# Designing a nanobody against a bacterial YdhG-like domain-containing protein

Target sequence: MNPSQDKIESIDAYISQFPLDIQLILKKLRKVIKEAAPESSEKISYQMPTFVLNGNLVHFAAQKKHIGFYPTPSAIIAFEEALKDYKTSKGAIQFPFDKPIPYELVREIVLFRVAENKLK

Starting nanobody, numbered sequentially along the chain: QVQLQESGGGLVQAGGSLRLSCAASGNIYRILLTGWYRQAPGKEREFVAGILDSGRTFYADSVKGRFTISRDNAKNTVYLQMNSLKPEDTAVYYCAVLAILSESDSSDYLYWGQGTQVTVSS

A model of the two together, with the target as the first chain:
């Protein structure tokens, strides 16, 4: 009946399912987000690592060849110039694994999202 | 504790310019982000422009190319230069600051001001 008895329910469990090199990237991404949003809490939502601060803050997921980063459409619009070399959609940014992950840009986007959520 | 003083609002004809200032005072260890937000009557507050501690600036689509945010770190003051103003820019403009207050406390705190009215007549 239920094939998903081993549901991923924490960011630790989510990260553990990947090869070691991807785990290191995901752990650093998690650390960068948490340091930018120290009051945030963590959960799994939409089967993705999710940070919460007065509502959903950001999500991320590891895909086959990239990180999917989900900071909401407002952040993508605000950071359009900084994101010009990345593939984006309305609410998602792709950070390819074959290039350095832009952790400072992630930090900056999270700070924007923290301010946005604290103003609601 | 921390206080924000906005200034520079007023009435201006379409096509004109205004310069808003936001001065922060109080015990602040580090300002992470200063942003300008605006709220027109009957509308939700919306982001206008921001500047990060890194110096990176960012803007809402509706103001790109017309507004410029800048910072004087010695005075803890951020400016919003608003050029080519349009009637749709009419709103109360709020400054908001995300800051760390002490070296021993990494929590980030949001402060915002009382707002300054900008009215752009056609």
């Amino acid at each position: 009946m239920n094939p998903s008895q081993d549901k991923i329910e924490s960011i630790d469990a989510y990260i553990s399912q990947f090869p070691l090199d991807i785990q290191l990237i995901l752990k650093k991404l998690r650390k960068v987000i948490k340091e930018a949003a120290p009051e945030s809490s963590e959960k799994i939502s939409y089967q993705m690592p999710t940070f919460v601060l007065n509502g959903n803050l950001v999500h991320f997921a590891a895909q086959k060849k990239h990180i999917g980063f989900y900071p909401t459409p407002s952040a993508i619009i605000a950071f359009e110039e900084a994101l010009k070399d990345y593939k984006t959609s309305k609410g998602a940014i792709q950070f390819p694994f074959d290039k350095p992950i832009p952790y400072e840009l992630v930090r900056e986007i999270v700070l924007f999202r923290v301010a946005e959520n604290k103003l609601k | 504790q921390v206080q924000l003083q906005e200034s520079g609002g007023g009435l201006v004809q379409a096509g004109g310019s205004l310069r808003l200032s936001c001065a922060a005072s109080g015990n602040i260890y580090r300002i992470l982000l200063t942003g300008w937000y605006r709220q027109a009557p009957g509308k939700e507050r919306e982001f206008v422009a921001g500047i990060l501690d890194s110096g990176r600036t960012f803007y809402a689509d509706s103001v790109k190319g017309r507004f410029t945010i800048s910072r004087d770190n010695a005075k803890n003051t951020v400016y919003l230069q608003m050029n080519s103003l349009k009637p749709e820019d009419t709103a109360v403009y709020y400054c908001a600051v995300l800051a760390i207050l002490s070296e021993s406390d990494s929590s980030d705190y949001l402060y915002w001001g009382q707002g300054t009215q900008v009215t752009v007549s056609s």

All structures and binding effects here are predicted by computation, not measured in experiments.

## The CDR3 edge and CDR1

The first variant is S107R in CDR3, where the binder's serine only grazes target P38 and E39. Predicted binding is improved. The arginine lies against E39, and its length and positive charge probably suit this acidic loop. The variant becomes the template, the best design so far, on which further substitutions are made.

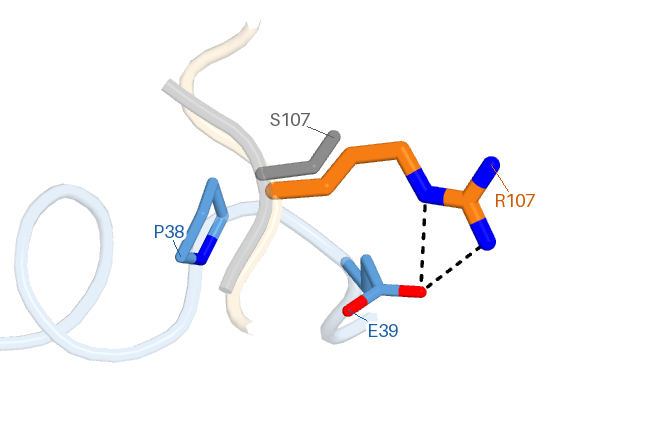
Binder substitution S107R beside target P38 and E39, with the old side chain gray, the new one orange and target residues blue. Throughout, dashed lines are the polar contacts of just the one model drawn; the discussion ignores those that don't recur across predictions.

L32D replaces a CDR1 leucine that rests against target L111. This variant is predicted to bind far more weakly and is set aside. The aspartate still meets L111, while several contacts elsewhere shift. A likely cause is the cost of stripping water from a carboxylate beside a hydrophobic residue that offers no polar partner.

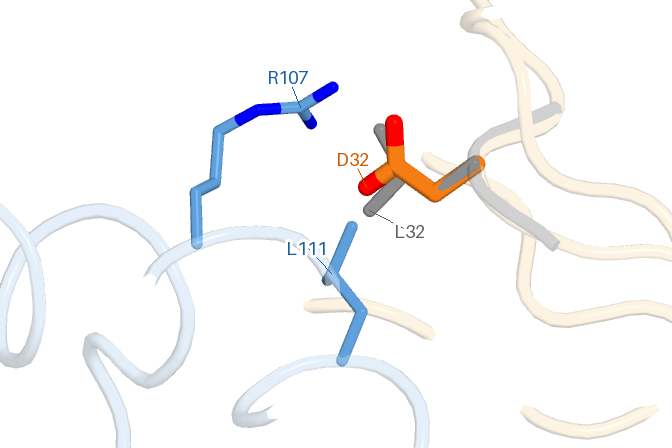
L32D with target R107 and L111.

## The CDR2 turn and the CDR3 edge

S54T/S106P alters two binder serines: S54 hydrogen-bonds to target E108, and S106 brushes target P38. Computed binding goes up, and both substitutions enter the template. T54 keeps the hydrogen bond and adds packing against target E104 and E108, while P106 settles against P38. The extra methyl group may improve the fit and the proline may stiffen CDR3, but this variant cannot separate their effects.

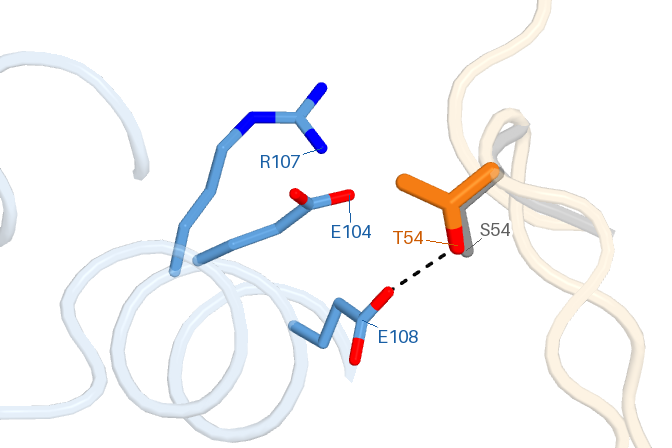
S54T with target E104, R107 and E108.

T54E/Y59L replaces that threonine, which contacts target E104 and E108, and a tyrosine at the fringe of target I77 and A78. The result is a poorer predicted binder, so the template stands. E54 forms a salt bridge with target R107 but also sits close to the negative charges of E104 and E108, and L59 remains peripheral. Repulsion may outweigh the new bridge, although the loss of the tyrosine could also contribute.

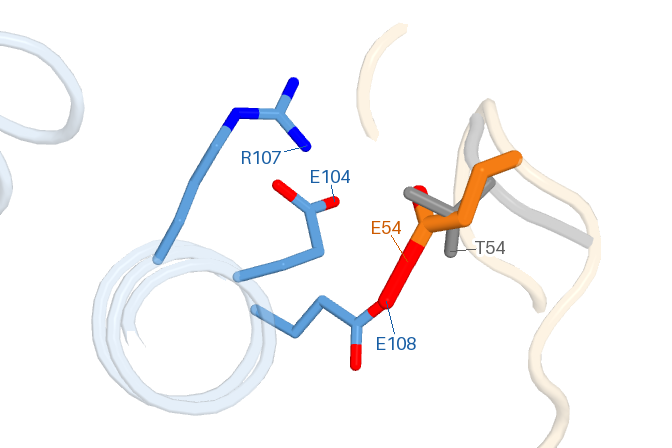
T54E with target E104, R107 and E108.

## Around target L111 and the P38 loop

L33V shortens a CDR1 leucine that makes only glancing contact with target L111, F112 and A115. Predicted binding is greatly reduced, and the leucine stays. V33 grazes only L111. Elsewhere, binder F47 loses target F112, binder L52 loses L111, and binder R45 loses a hydrogen bond to the target L119 backbone. L33 may therefore act indirectly, holding other interface residues in position.

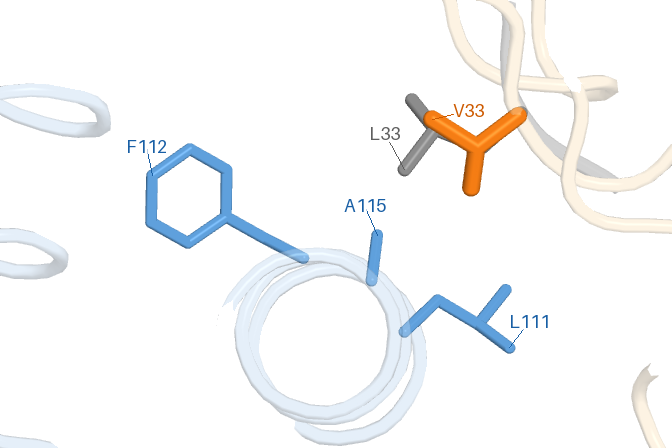
L33V with target L111, F112 and A115.

In R56A/L98F, both original residues engage the target. Binder R56 lies across target F79, A82 and E108 and forms a salt bridge with E108, while binder L98 touches target L111 and V114. Computed binding goes down sharply, and the pair is dropped. The variant cannot be placed reliably on the target, so its contacts are unknown. Loss of the arginine, crowding by the phenylalanine, or both could be responsible.

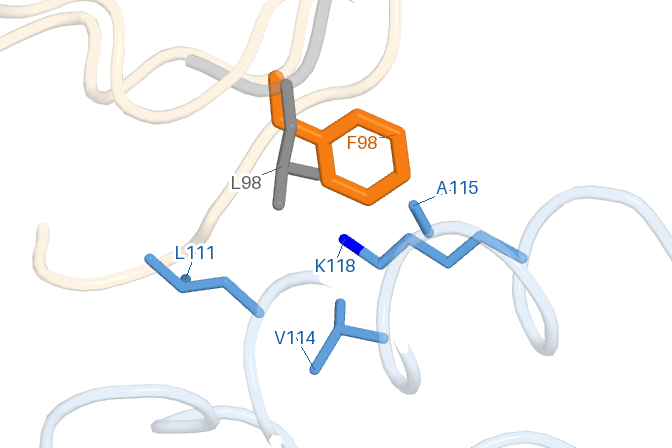
L98F with target L111, V114, A115 and K118.

R107G removes the binder's CDR3 side chain that lies against target E39. The substitution is predicted to be harmful, and the arginine is retained. Glycine scarcely reaches target P38 and gives up E39. Since serine and glycine both fare worse than arginine, a long, positive side chain appears useful here, though glycine may also loosen the loop.

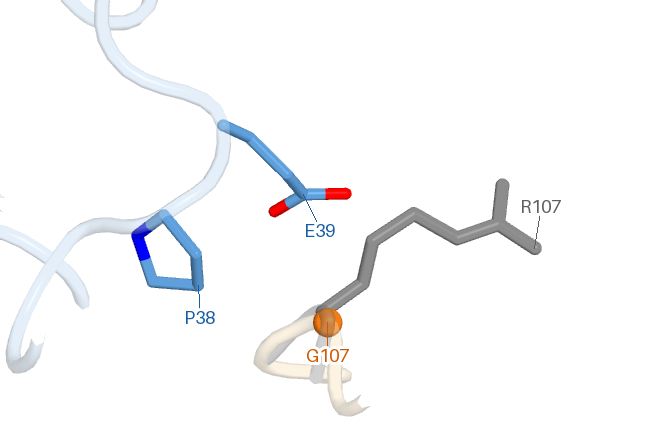
Binder R107G with target P38 and E39.

## CDR2 against the target helices

L52N/D53W changes neighboring binder residues: L52 contacts target F79, E108 and L111, and D53 forms a salt bridge with target R107. This is a much poorer predicted binder and is not kept. N52 hydrogen-bonds to E108, and W53 lies over R107, E108 and L111, while binder R45, T54 and R56 each lose some contact. The new interactions apparently cannot replace the leucine's packing and the aspartate's charge pairing, but neither substitution can be singled out.

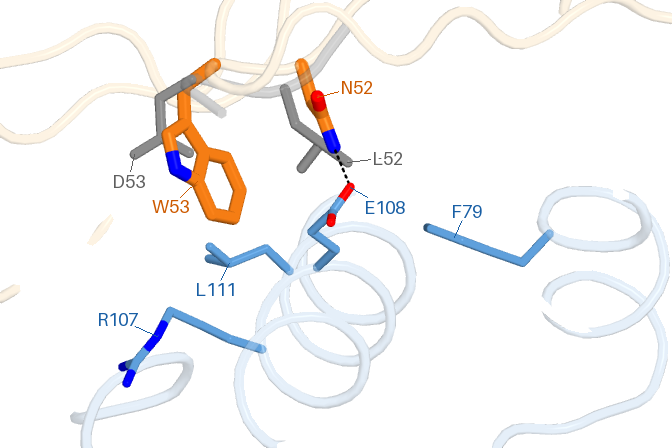
L52N/D53W with target F79, R107, E108 and L111.

F58V puts a small, branched side chain in place of a ring that touches target A78, F79 and F112. The variant is predicted to bind more tightly and becomes the template. V58 keeps A78 and F79 but no longer reaches F112, and binder L52 loses contact with F79. These losses do not explain the gain. One possibility is that the ring is too bulky to sit comfortably here.

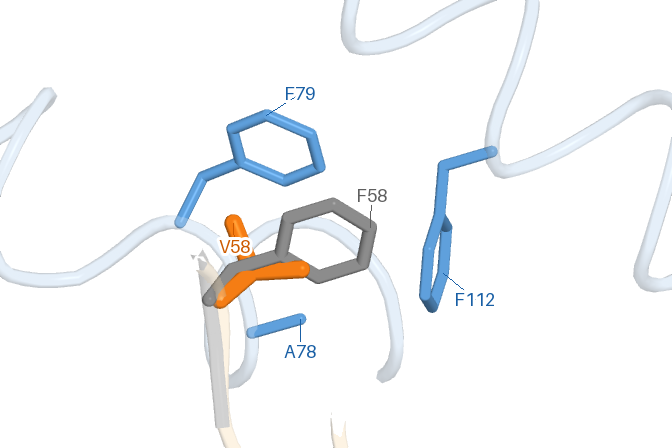
F58V with target A78, F79 and F112.

T54S restores the original serine where the binder's threonine touches target E104 and E108 and hydrogen-bonds to the latter. Predicted binding is essentially unchanged, and the template keeps T54. Serine preserves the hydrogen bond without the packing, so the methyl group seems to matter little in this template. That hints at a role for S106P in the earlier joint gain, although the proline has not been tested alone.

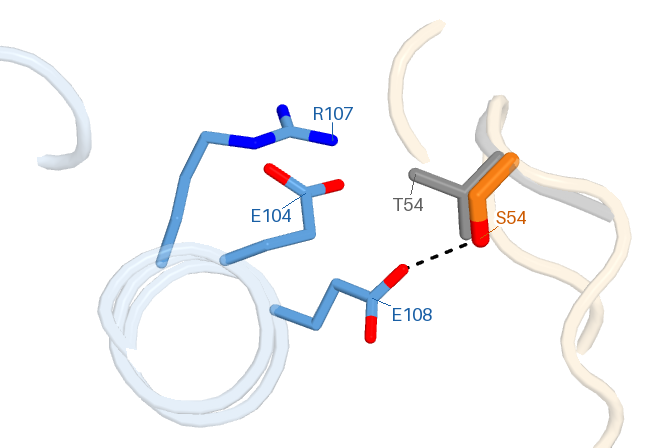
T54S with target E104, R107 and E108.

## CDR3 beside target L119

L110A trims a binder leucine that contacts target A115, K118 and L119. The change is predicted to be harmless, but offers no clear gain and is not adopted. Alanine still touches K118 and L119, while binder L33 gains contact with target F112 and binder D108 with target V114. These adjustments may offset the loss of A115.

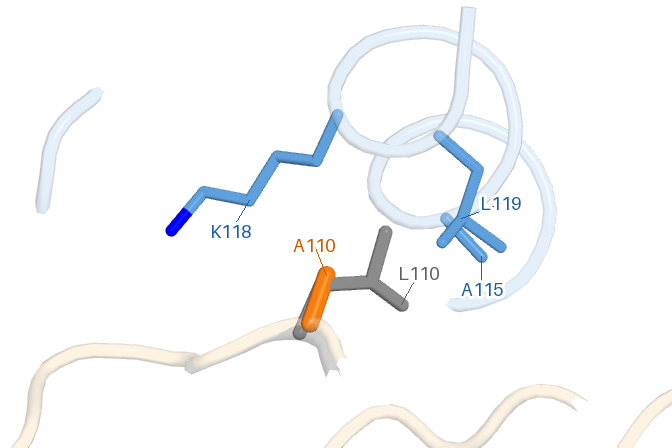
L110A with target A115, K118 and L119.

## The charged residues of CDR2

D53W/R56N replaces both of the binder's charged residues in the CDR2 turn. D53 pairs with target R107 and lies near target E104, while R56 pairs with target E108 and covers F79 and A82. The variant is predicted to bind much more weakly and is discarded. The nanobody adopts a different pose, with W53 against target L111 and F112 and N56 against F112. The salt bridges may help fix its orientation, though the tryptophan's bulk could also drive the shift.

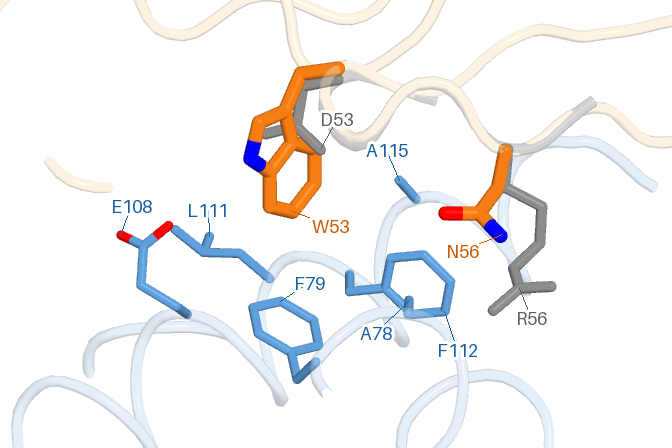
D53W/R56N, with the old binder laid onto the new pose, beside target A78, F79, E108, L111, F112 and A115.

R56F changes only the arginine, with its packing on target F79, A82 and E108 and its salt bridge to E108. Computed binding falls steeply, so R56 stays. Phenylalanine touches the same residues but cannot form the bridge. Binder T54 also loses its packing, and binder R45 its hydrogen bond to target L119. Covering this surface is evidently insufficient, and the positive charge is probably what the position needs.

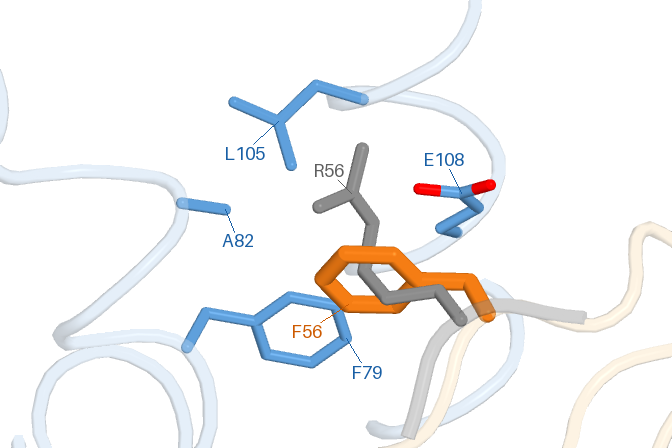
R56F with target F79, A82, L105 and E108.

## CDR3 between target E39 and K118

D108Y replaces a binder aspartate whose backbone hydrogen-bonds to target K118. Predicted binding stays about level, leaving the template as it is. Tyrosine keeps that bond, hydrogen-bonds to the target E35 backbone and, through its own backbone, to target E39. It also nestles against target A36, P38 and L111, while binder L98 trades L111 for K118. The added contacts bring no clear benefit, perhaps because the ring partly takes over surface that L98 already covers.

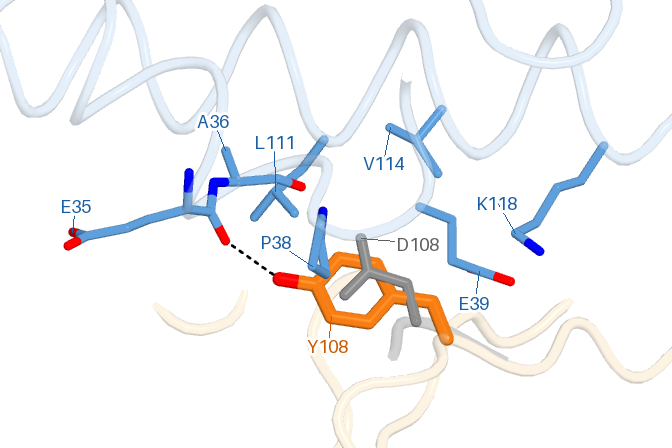
D108Y with target E35, A36, P38, E39, L111, V114 and K118.

D108T places a small, neutral residue at the same backbone contact with target K118. Computed binding hardly moves, and D108 is retained. Threonine preserves the backbone bond and adds hydrogen bonds to target E39 and K118, which may simply replace bonds to water. Aspartate, tyrosine and threonine all keep the backbone interaction, a plausible reason for their similar outcomes.

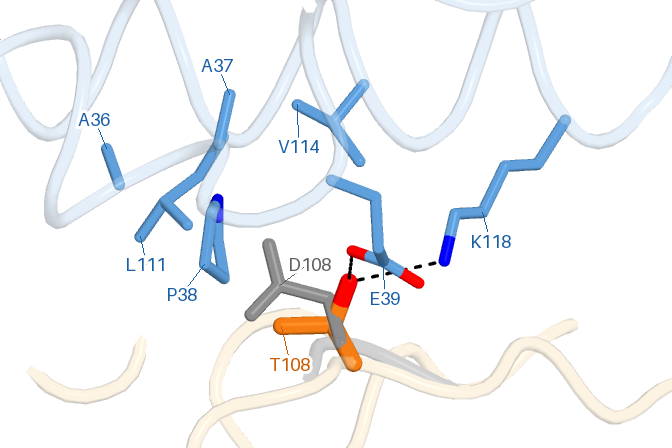
D108T with target A36, A37, P38, E39, L111, V114 and K118.

## The leucines of CDR2 and CDR3

L52F enlarges a binder leucine that, in the current template, touches target E108 and L111. The variant is about as good a predicted binder as the template and does not replace it. The ring keeps those contacts and reaches target F79, while binder R56 loses target A82. The site seems to accept either hydrophobic side chain, with the gain and loss roughly balancing.

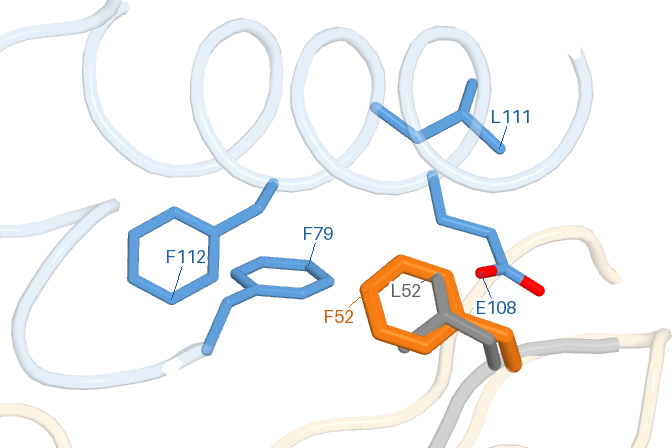
L52F with target F79, E108, L111 and F112.

L110T introduces a polar group where the binder's leucine meets target A115, K118 and L119. Predicted binding is practically unchanged, and the leucine remains. Threonine holds on to K118 and L119, binder L33 gains target F112, and binder R45 loses its hydrogen bond to L119. As with alanine, the contact between position 110 and A115 appears dispensable.

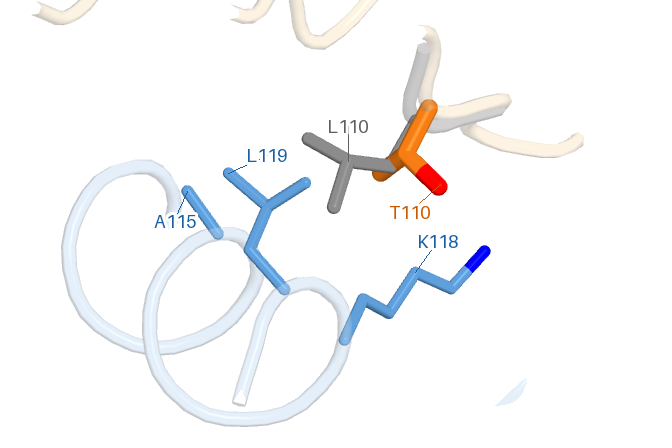
L110T with target A115, K118 and L119.

## The whole interface

The best design carries S54T/F58V/S106P/S107R. It is predicted to bind far more tightly than the starting nanobody, through a confidently modelled interface.

Final sequence: QVQLQESGGGLVQAGGSLRLSCAASGNIYRILLTGWYRQAPGKEREFVAGILDTGRTVYADSVKGRFTISRDNAKNTVYLQMNSLKPEDTAVYYCAVLAILSESDPRDYLYWGQGTQVTVSS

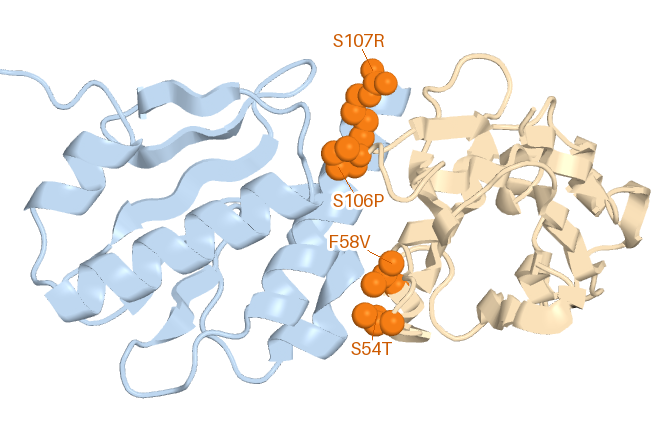
The final complex, with the target pale blue, the binder pale orange and side chains that differ from the start as orange spheres.

The predictions favor a binder that covers the target's hydrophobic surface around F79, L111 and F112 and pairs with the charges beside it. In CDR2, this means R56 opposite target E108, probably D53 opposite target R107, and serine or threonine at position 54. For packing, they favor leucine at binder positions 32 and 33, leucine or phenylalanine at 52, and valine over phenylalanine at 58. In CDR3, they favor arginine at 107 beside target E39 and possibly proline at 106, while positions 108 and 110 tolerate the alternatives tried.

Binder L98 also contacts the hydrophobic surface, but is never varied alone. The unaltered framework completes the interface, with F47 on target F112, Y37, R45 and W112 around target L119, and D61 and K64 near target I77 and E80.

The predictions argue against placing an aspartate at binder position 32, shortening L33 or removing the charge of R56. Tryptophan at 53 and glutamate at 54 also look unfavorable, though only in paired substitutions. Overall, computed binding depends more on suitable charge and fit at particular positions than on simply adding contacts.